# Nanobody swaps against bacterial NADH-quinone oxidoreductase

The target is a chain, possibly a single domain, from the bacterial respiratory enzyme NADH-quinone oxidoreductase.

Target sequence: MVVLQLSGEDLAEKVGAGVPDSLATVFEDPTEQISEQATNHVLWVKSSRVADVASFLKSDAGLDFNFLNSISAVDYINHFEVIYHLTSMNKQHTAIIKTRLDGREELSLPSVYHLWRGADFQEREIWDLMGISFTGHPNMKRIMLWEGFDGHPLRKDYL

Starting nanobody: DVQLVESGGGLVQAGGSLRLSCAASGFTFSDVASYWGRQAPGKGREWVSGIMWSRGKAYYASSVKGRFTISRDNAKNTLYLQMNNLKPEDTALYYCATNRPSEENPGDVEKYWGQGTQVTVSS

Co-folded model of the target and the binder:
């Protein structure tokens, strides 16, 4: 089989069945979000359920996402998006998980440190620069900036 | 002994360019983050740019994005900051810093910084 992406519809169906009530349905343009999921294997997940979905994606035998490529965050001013790029080395497929955090204060997500140890510095990097904390991470300390630095310099409202 | 030595500062006219270097001795840049900071007279420290050394992912403060480029040279064990289109507001003491993982307490990092190199941008 050529290195193939799971269709966004197939991935959403599997995750919706395996982790009920985990998919996000709130988009500003529902047709654009549906198209995005279908073309790029993008799965929108409720922020509180990210770790459950991640665990399912890793442990399900047909999915077997055993490698975390990256975690990224984007500041859209009225909300943040956090993006996880995942690969199954054995199944030779990839997926993108996105979650949305509303507001600008006390932002948090459950850590995926225990699923992929490669998340360690990447979660710290995001907290340090963007101010999204990861609950359950064993050592949430600054890694790019110095101790006592005030704020998170990649935020769009950082002065 | 871990030492970081900055060089390449000086006086330059607005719109000009400088390239700063940070040479490391006593260790090899690896695995964790390194960054450039600056401090203007009478102001607090400002983070300018950083790089996750092993991944090569670079970040920039909004005040310098598009004008400054952080880079590395593994063979020379040197971190660089290319500064283009310099403005008087960029006048500051520029210093590099690096973090290394602690061998004794995994997850902790040891922080090292240099003495800095002065950049002065005339209008």
């Amino acid at each position: 089989m050529v290195v193939l992406q799971l269709s966004g519809e197939d991935l959403a169906e599997k995750v919706g069945a395996g982790v009920p009530d985990s998919l996000a349905t709130v988009f500003e343009d529902p047709t654009e979000q549906i198209s995005e999921q279908a073309t790029n294997h993008v799965l929108w997940v409720k922020s509180s359920r990210v770790a459950d979905v991640a665990s399912f994606l890793k442990s399900d035998a047909g999915l077997d996402f055993n490698f975390l490529n990256s975690i990224s965050a984007v500041d859209y001013i009225n909300h943040f998006e956090v993006i996880y790029h995942l690969t199954s080395m054995n199944k030779q497929h990839t997926a993108i998980i996105k979650t949305r955090l509303d507001g600008r204060e006390e932002l948090s997500l459950p850590s995926v440190y225990h699923l992929w140890r490669g998340a360690d510095f990447q979660e710290r990097e995001i907290w340090d620069l963007m101010g999204i904390s990861f609950t359950g991470h064993p050592n949430m300390k600054r890694i790019m900036l110095w101790e006592g630095f005030d704020g998170h310099p990649l935020r769009k409202d950082y002065l | 002994d871990v030492q970081l030595v900055e060089s390449g500062g000086g006086l330059v006219q607005a719109g000009g360019s400088l390239r700063l270097s940070c040479a490391a001795s006593g260790f090899t840049f690896s695995d964790v983050a390194s960054y450039w900071g600056r401090q203007a007279p009478g102001k607090g420290r400002e983070w300018v740019s950083g790089i996750m050394w092993s991944r090569g992912k670079a970040y920039y403060a909004s005040s310098v994005k598009g004008r400054f480029t952080i880079s590395r040279d593994n063979a020379k064990n040197t971190l660089y900051l290319q500064m283009n289109n310099l403005k008087p507001e960029d006048t500051a003491l520029y210093y590099c810093a690096t973090n290394r993982p602690s061998e004794e307490n995994p997850g902790d990092v040891e922080k090292y910084w240099g003495q800095g190199t002065q950049v002065t941008v005339s209008s």

The target site combines helical residues between Phe121 and Leu129 with loop residues between Asn139 and Leu154. Numbering is sequential along each chain and follows no antibody scheme. All structures and outcomes are computed, with no affinity measurements behind them. Each trial is compared with the parent sequence, the best design so far, and swapped residues always belong to the binder.

## Trial 1: Y59F

Tyr59 in CDR2 hydrogen-bonds to target Glu125 and lies against Leu129, Met144 and Leu154. Phenylalanine scores far below the parent sequence. No reliable binding pose emerges, which suggests that the missing hydroxyl is an important anchor.

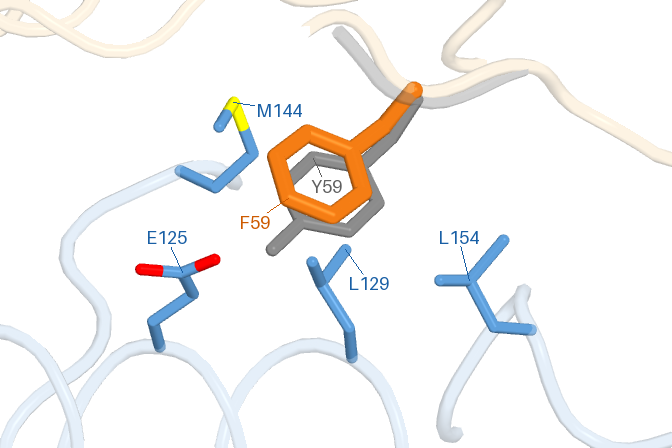
Y59F overlaid on the parent pose, with the old side chain gray, the new one orange, and target Glu125, Leu129, Met144 and Leu154 blue. Dashes in these pictures mark polar contacts in a single prediction; a bond that most other predictions lack is treated as absent in the text.

## Trial 2: M52T+A58T+G107S+K111R

Met52 touches target Glu125 and Met144, while Ala58 has no stable partner. Gly107's backbone bonds to target Arg124 and Asn139, and Lys111 grazes the loop around Trp146. The predicted effect is negative. The pose is uncertain, but threonine may be too short to replace methionine's packing.

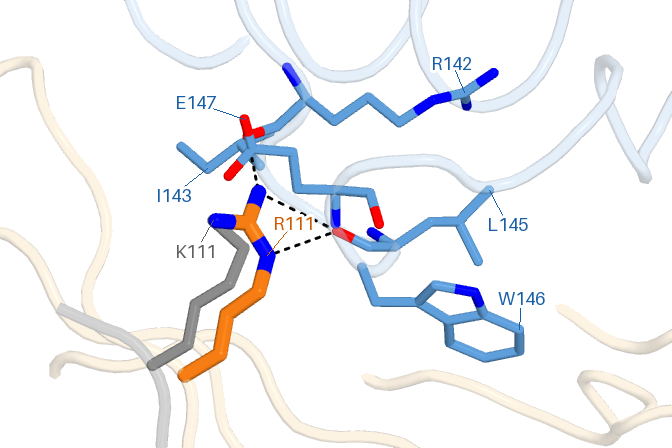
K111R beside target Arg142, Leu145, Trp146 and Glu147.

## Trial 3: V32M+Y35I+Y59K+K111N

In CDR1, Val32 meets target Ile143, and Tyr35 meets Met144 and Trp146. Changing both, along with Glu125-bonded Tyr59 and loosely engaged Lys111, is predicted to be very damaging. The binder has no dependable placement, plausibly because two aromatic contacts disappear.

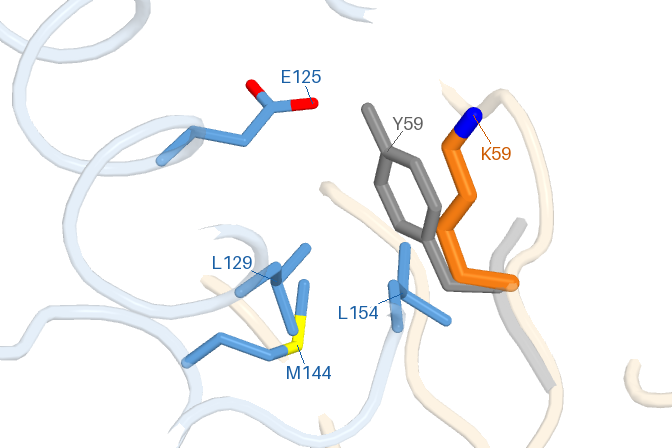
Y59K on the parent pose, among target Glu125, Leu129, Met144 and Leu154.

## Trial 4: R55E

Arg55 in CDR2 rests on target Gln122 and forms a salt bridge with Glu125. Glutamate greatly underperforms in silico. The pose is unresolved, and repulsion from Glu125 is a likely cause.

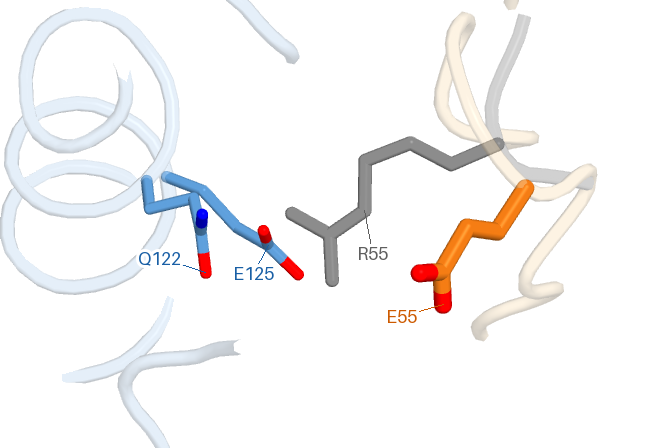
R55E near target Gln122 and Glu125.

## Trial 5: Y35V+R55H+Y59G+V109Q

Tyr35 contacts target Met144 and Trp146, Arg55 and Tyr59 engage Glu125, and Val109 brushes Arg124 and Arg142. The variant scores far below the parent sequence. It finds no convincing pose, perhaps because ring packing and polar anchors go together.

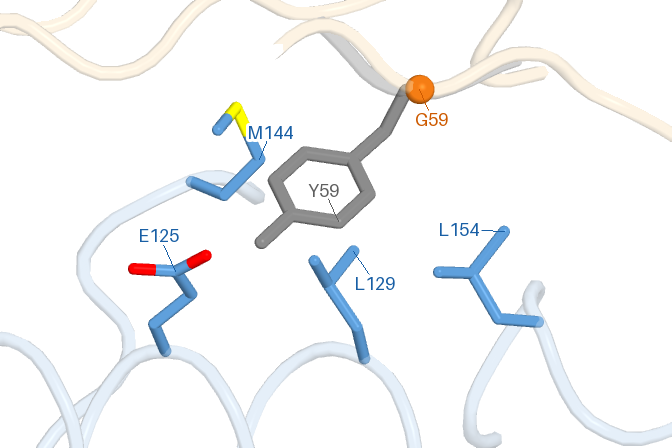
Y59G on the parent pose, with target Glu125, Leu129, Met144 and Leu154.

## Trial 6: Y59L

Leucine replaces the tyrosine spanning target Glu125, Leu129, Met144 and Leu154. The predicted effect is strongly negative. No trustworthy pose results, so hydrophobicity alone appears insufficient here.

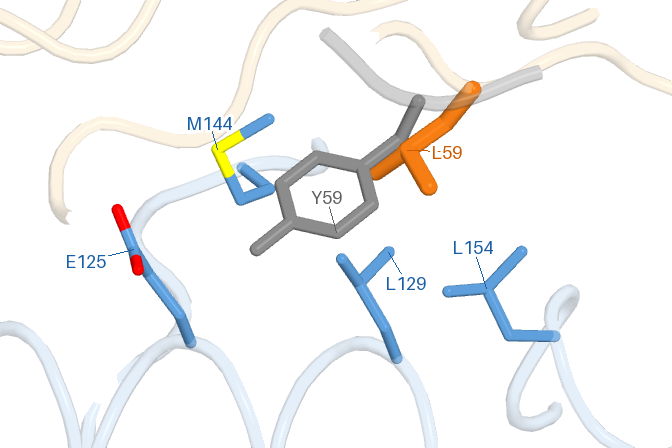
Y59L facing target Glu125, Leu129, Met144 and Leu154.

## Trial 7: R55G

Glycine removes the side chain reaching target Gln122 and Glu125. This swap underperforms in silico, and its placement is uncertain. The penalty is milder than with glutamate, consistent with charge removal costing less than charge reversal.

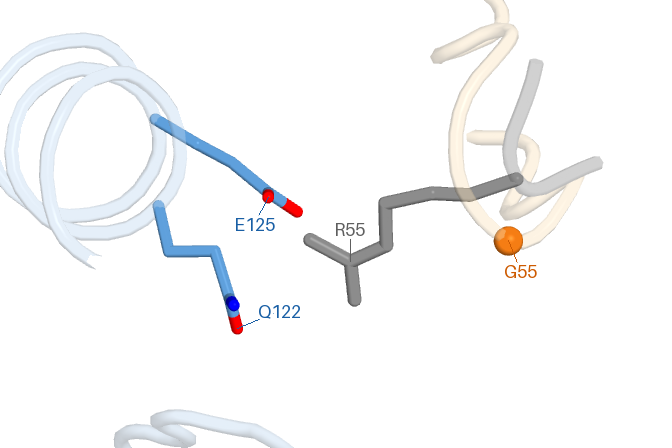
R55G beside target Gln122 and Glu125.

## Trial 8: Y59W

Tryptophan puts a larger ring where Tyr59 bonds to target Glu125 and covers its nonpolar neighbours. It is predicted to be severely damaging. The pose is unclear, but the indole probably cannot reproduce tyrosine's fit and hydrogen-bond geometry.

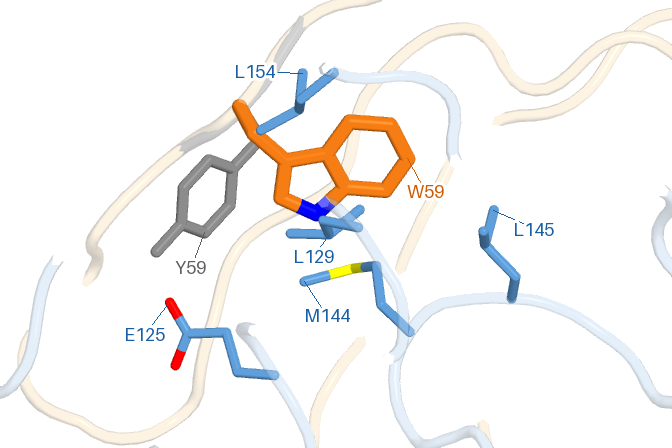
Y59W on the parent pose, near target Glu125, Leu129, Met144 and Leu154.

## Trial 9: S34T+G50A+R55K+N99D

Ser34 and Gly50 skim target Met144, Arg55 pairs with Glu125, and Asn99 bonds to the Ile143 backbone. The combination scores far below the parent sequence and lacks a reliable pose. Crowding near Met144 or loss of asparagine's hydrogen-bond donor could contribute.

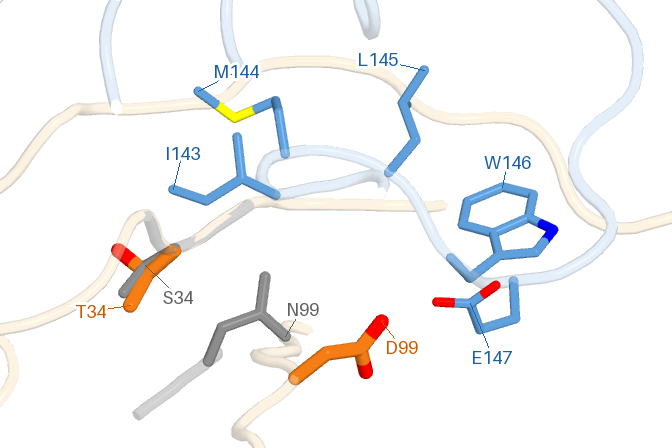
N99D+S34T on the parent pose, along target Ile143 to Glu147.

## Trial 10: G107S+K111R

In CDR3, Gly107's backbone bonds to target Arg124 and Asn139, while Lys111 only grazes Arg142 and Leu145 to Glu147. The pair is predicted to be advantageous and is carried forward.

Ser107 keeps the Arg124 bond and rests against Asn139. Arg111 hydrogen-bonds to the backbones of target Arg142 and Leu145 and lies against Trp146 and Glu147. Binder Asn99 adds a bond to the Met144 backbone. Arginine's multiple donors likely suit exposed loop carbonyls, although neither swap is isolated. Trial 2's setback therefore seems to involve M52T, A58T or both.

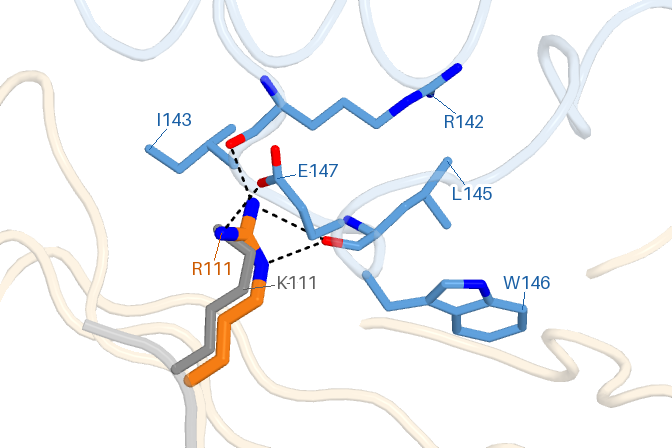
K111R with target Arg142, Leu145, Trp146 and Glu147.

## Trial 11: I51L+P106I

Ile51 lightly touches target Met144, and Pro106's backbone bonds to Arg124. The variant scores below the parent sequence. Leu51 remains marginal, while Ile106 loses the bond and merely brushes target Phe121. Proline's rigidity may help position CDR3.

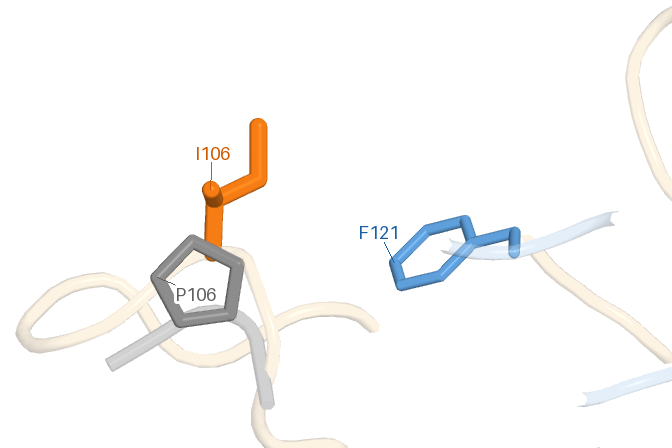
P106I near target Phe121.

## Trial 12: Y59F+N99D+P106I+S107G

All four old residues hydrogen-bond to the target: Tyr59 to Glu125, Asn99 to the backbone of Ile143 through Leu145, and Pro106 and Ser107 to Arg124. The predicted effect is strongly negative, with no settled pose. Y59F, already damaging alone, may be enough to explain it.

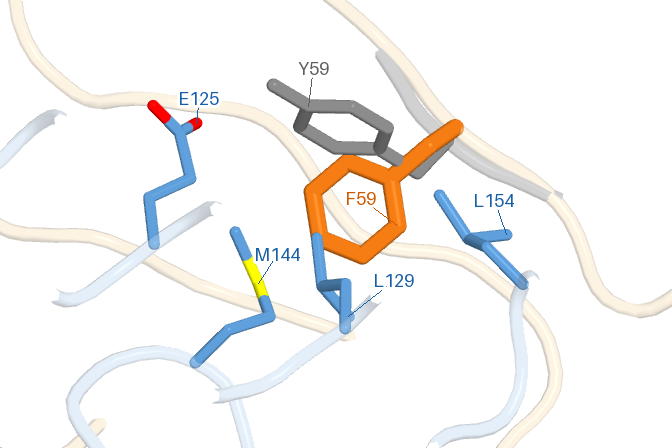
Y59F on the parent pose, beside target Glu125, Leu129, Met144 and Leu154.

## Trial 13: S54I

Ser54 in CDR2 has no lasting target contact. Isoleucine outperforms it in silico and enters the parent sequence. Ile54 meets target Phe121, and binder Trp53, Asn99 and Pro101 gain contact with Ile143. The added nonpolar packing apparently outweighs Arg55 losing its Gln122 contact and Glu125 salt bridge in this model.

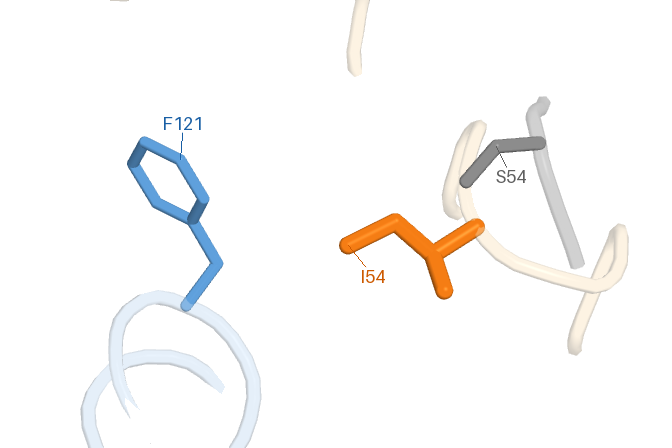
S54I beside target Phe121.

## Trial 14: F29S+W53L+I54E+V109I

Phe29 has no stable partner, Trp53 touches target Phe121 and Ile143, and Ile54 touches Phe121. Val109 skims target Arg124, Arg142 and Ile143. This variant scores above the parent sequence, and all four swaps are kept.

Ser29, Leu53 and Glu54 make no persistent contacts. Ile109 now sits against target Ile143, binder Val32 gains Phe121 and Ile143, and Ser107 regains a backbone bond to Arg124. Binder Tyr35 and Asn99 lose their Leu145 contacts, and Asn99 its packing against Ile143. Coverage of the hydrophobic patch seems to shift to other residues, but the contacts do not fully explain the gain.

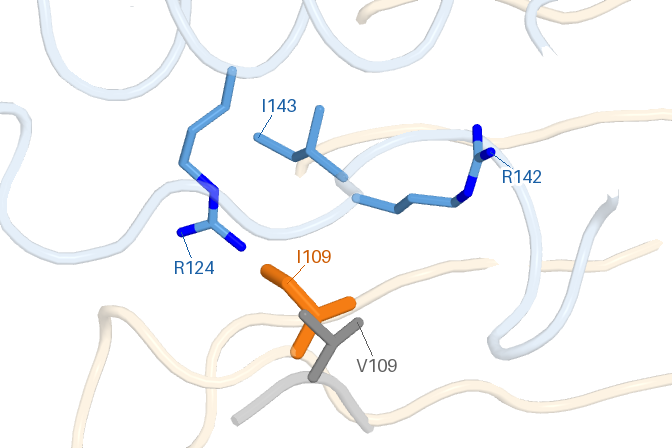
V109I among target Arg124, Arg142 and Ile143.

## Trial 15: R55K+S107L

In the parent sequence, Arg55 again engages target Gln122 and Glu125, and Ser107's backbone bonds to Arg124 and Asn139. The pair underperforms heavily in silico.

Lys55 bonds to the target Asn69 backbone instead of Glu125. Leu107 keeps both backbone bonds and adds contact with target Pro138. Binder Asp108 gains a bond to Asn139, but Trp47 loses target Leu154. Lysine may substitute poorly for arginine, or leucine's bulk may shift the binder.

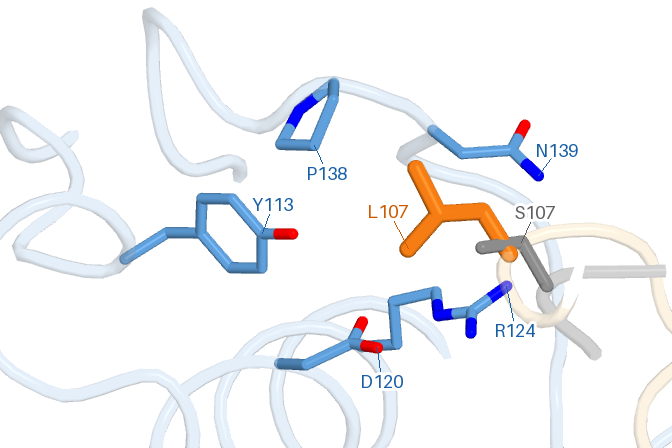
S107L near target Arg124, Pro138 and Asn139.

## Trial 16: S29F+N105D+E110D+R111E

Of these residues, only Arg111 steadily contacts the target, at Trp146 and the Arg142 and Leu145 backbones. The predicted effect is negative. Glu111 retains Trp146 but trades both bonds for one to the Glu147 backbone, and binder Asn99 loses its Met144 bond. A likely reason is that glutamate cannot donate hydrogen bonds to carbonyls.

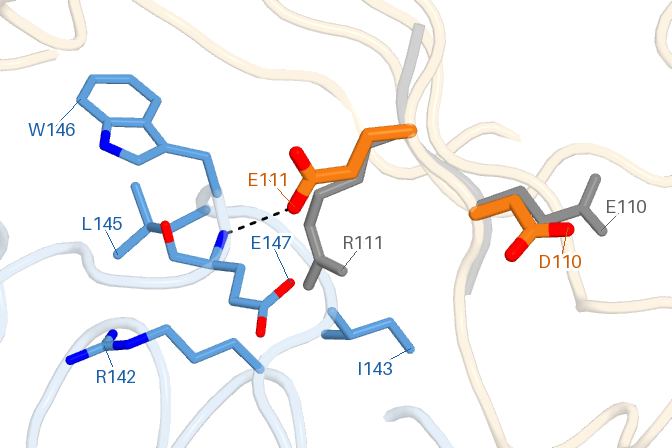
R111E+E110D beside target Arg142, Leu145, Trp146 and Glu147.

## Trial 17: M52W

Met52 in CDR2 nestles against target Glu125, Ile143 and Met144. Tryptophan is predicted to be highly damaging. It keeps those partners and even hydrogen-bonds to Glu125, but binder Trp47 loses target Leu129. The rigid ring may disturb neighbouring packing more than the new bond repays.

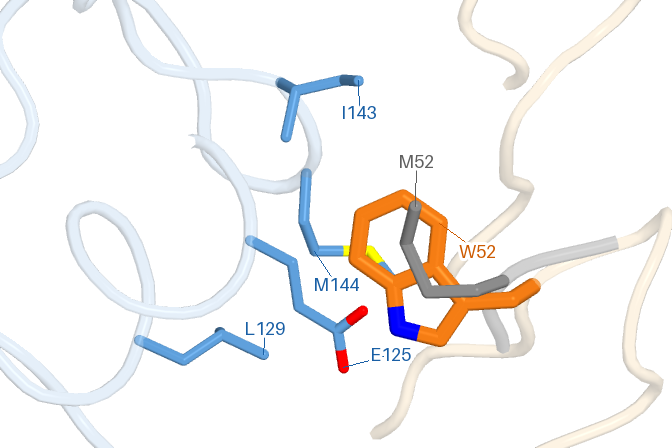
M52W with target Glu125, Leu129, Ile143 and Met144.

## Final design: F29S+W53L+S54E+G107S+V109I+K111R

The best design comes from trial 14. It scores far above the starting nanobody, and its interface is predicted with confidence.

Final sequence: DVQLVESGGGLVQAGGSLRLSCAASGFTSSDVASYWGRQAPGKGREWVSGIMLERGKAYYASSVKGRFTISRDNAKNTLYLQMNNLKPEDTALYYCATNRPSEENPSDIERYWGQGTQVTVSS

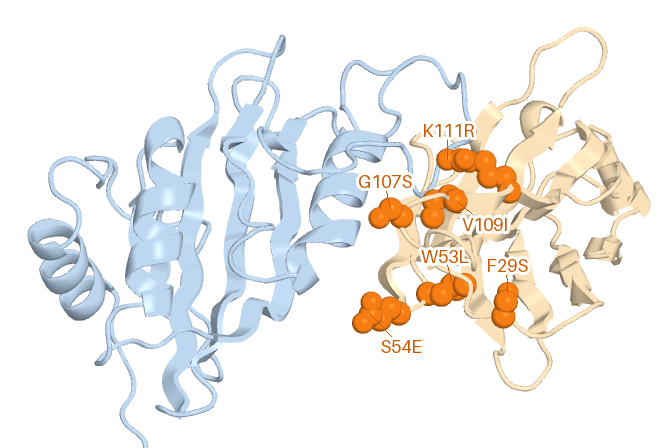
The final complex, with the target pale blue, the binder pale orange and side chains that differ from the start as orange spheres.

## What the target wants from a binder

The predictions favor a nonpolar core around target Met144 and Trp146, supplied by binder Ala33, Tyr35, Met52 and the untested framework residues Arg45 and Trp47. Binder Val32 and Ile109 extend this cover over the target's Phe121 and Ile143 patch.

At target Glu125, they favor tyrosine at binder position 59, offering both ring and hydroxyl, and arginine at 55. Along the target loop, they favor hydrogen-bond donors, Asn99 and Arg111. Binder Pro106 and a small residue at 107 appear to suit the Arg124 region, while Asp108 pairs with target Lys141.

The models argue against replacing Tyr59, removing or reversing the charge at 55, and placing tryptophan at 52. Acidic residues at 99 and 111 also look unfavorable, though that evidence comes only from combined swaps.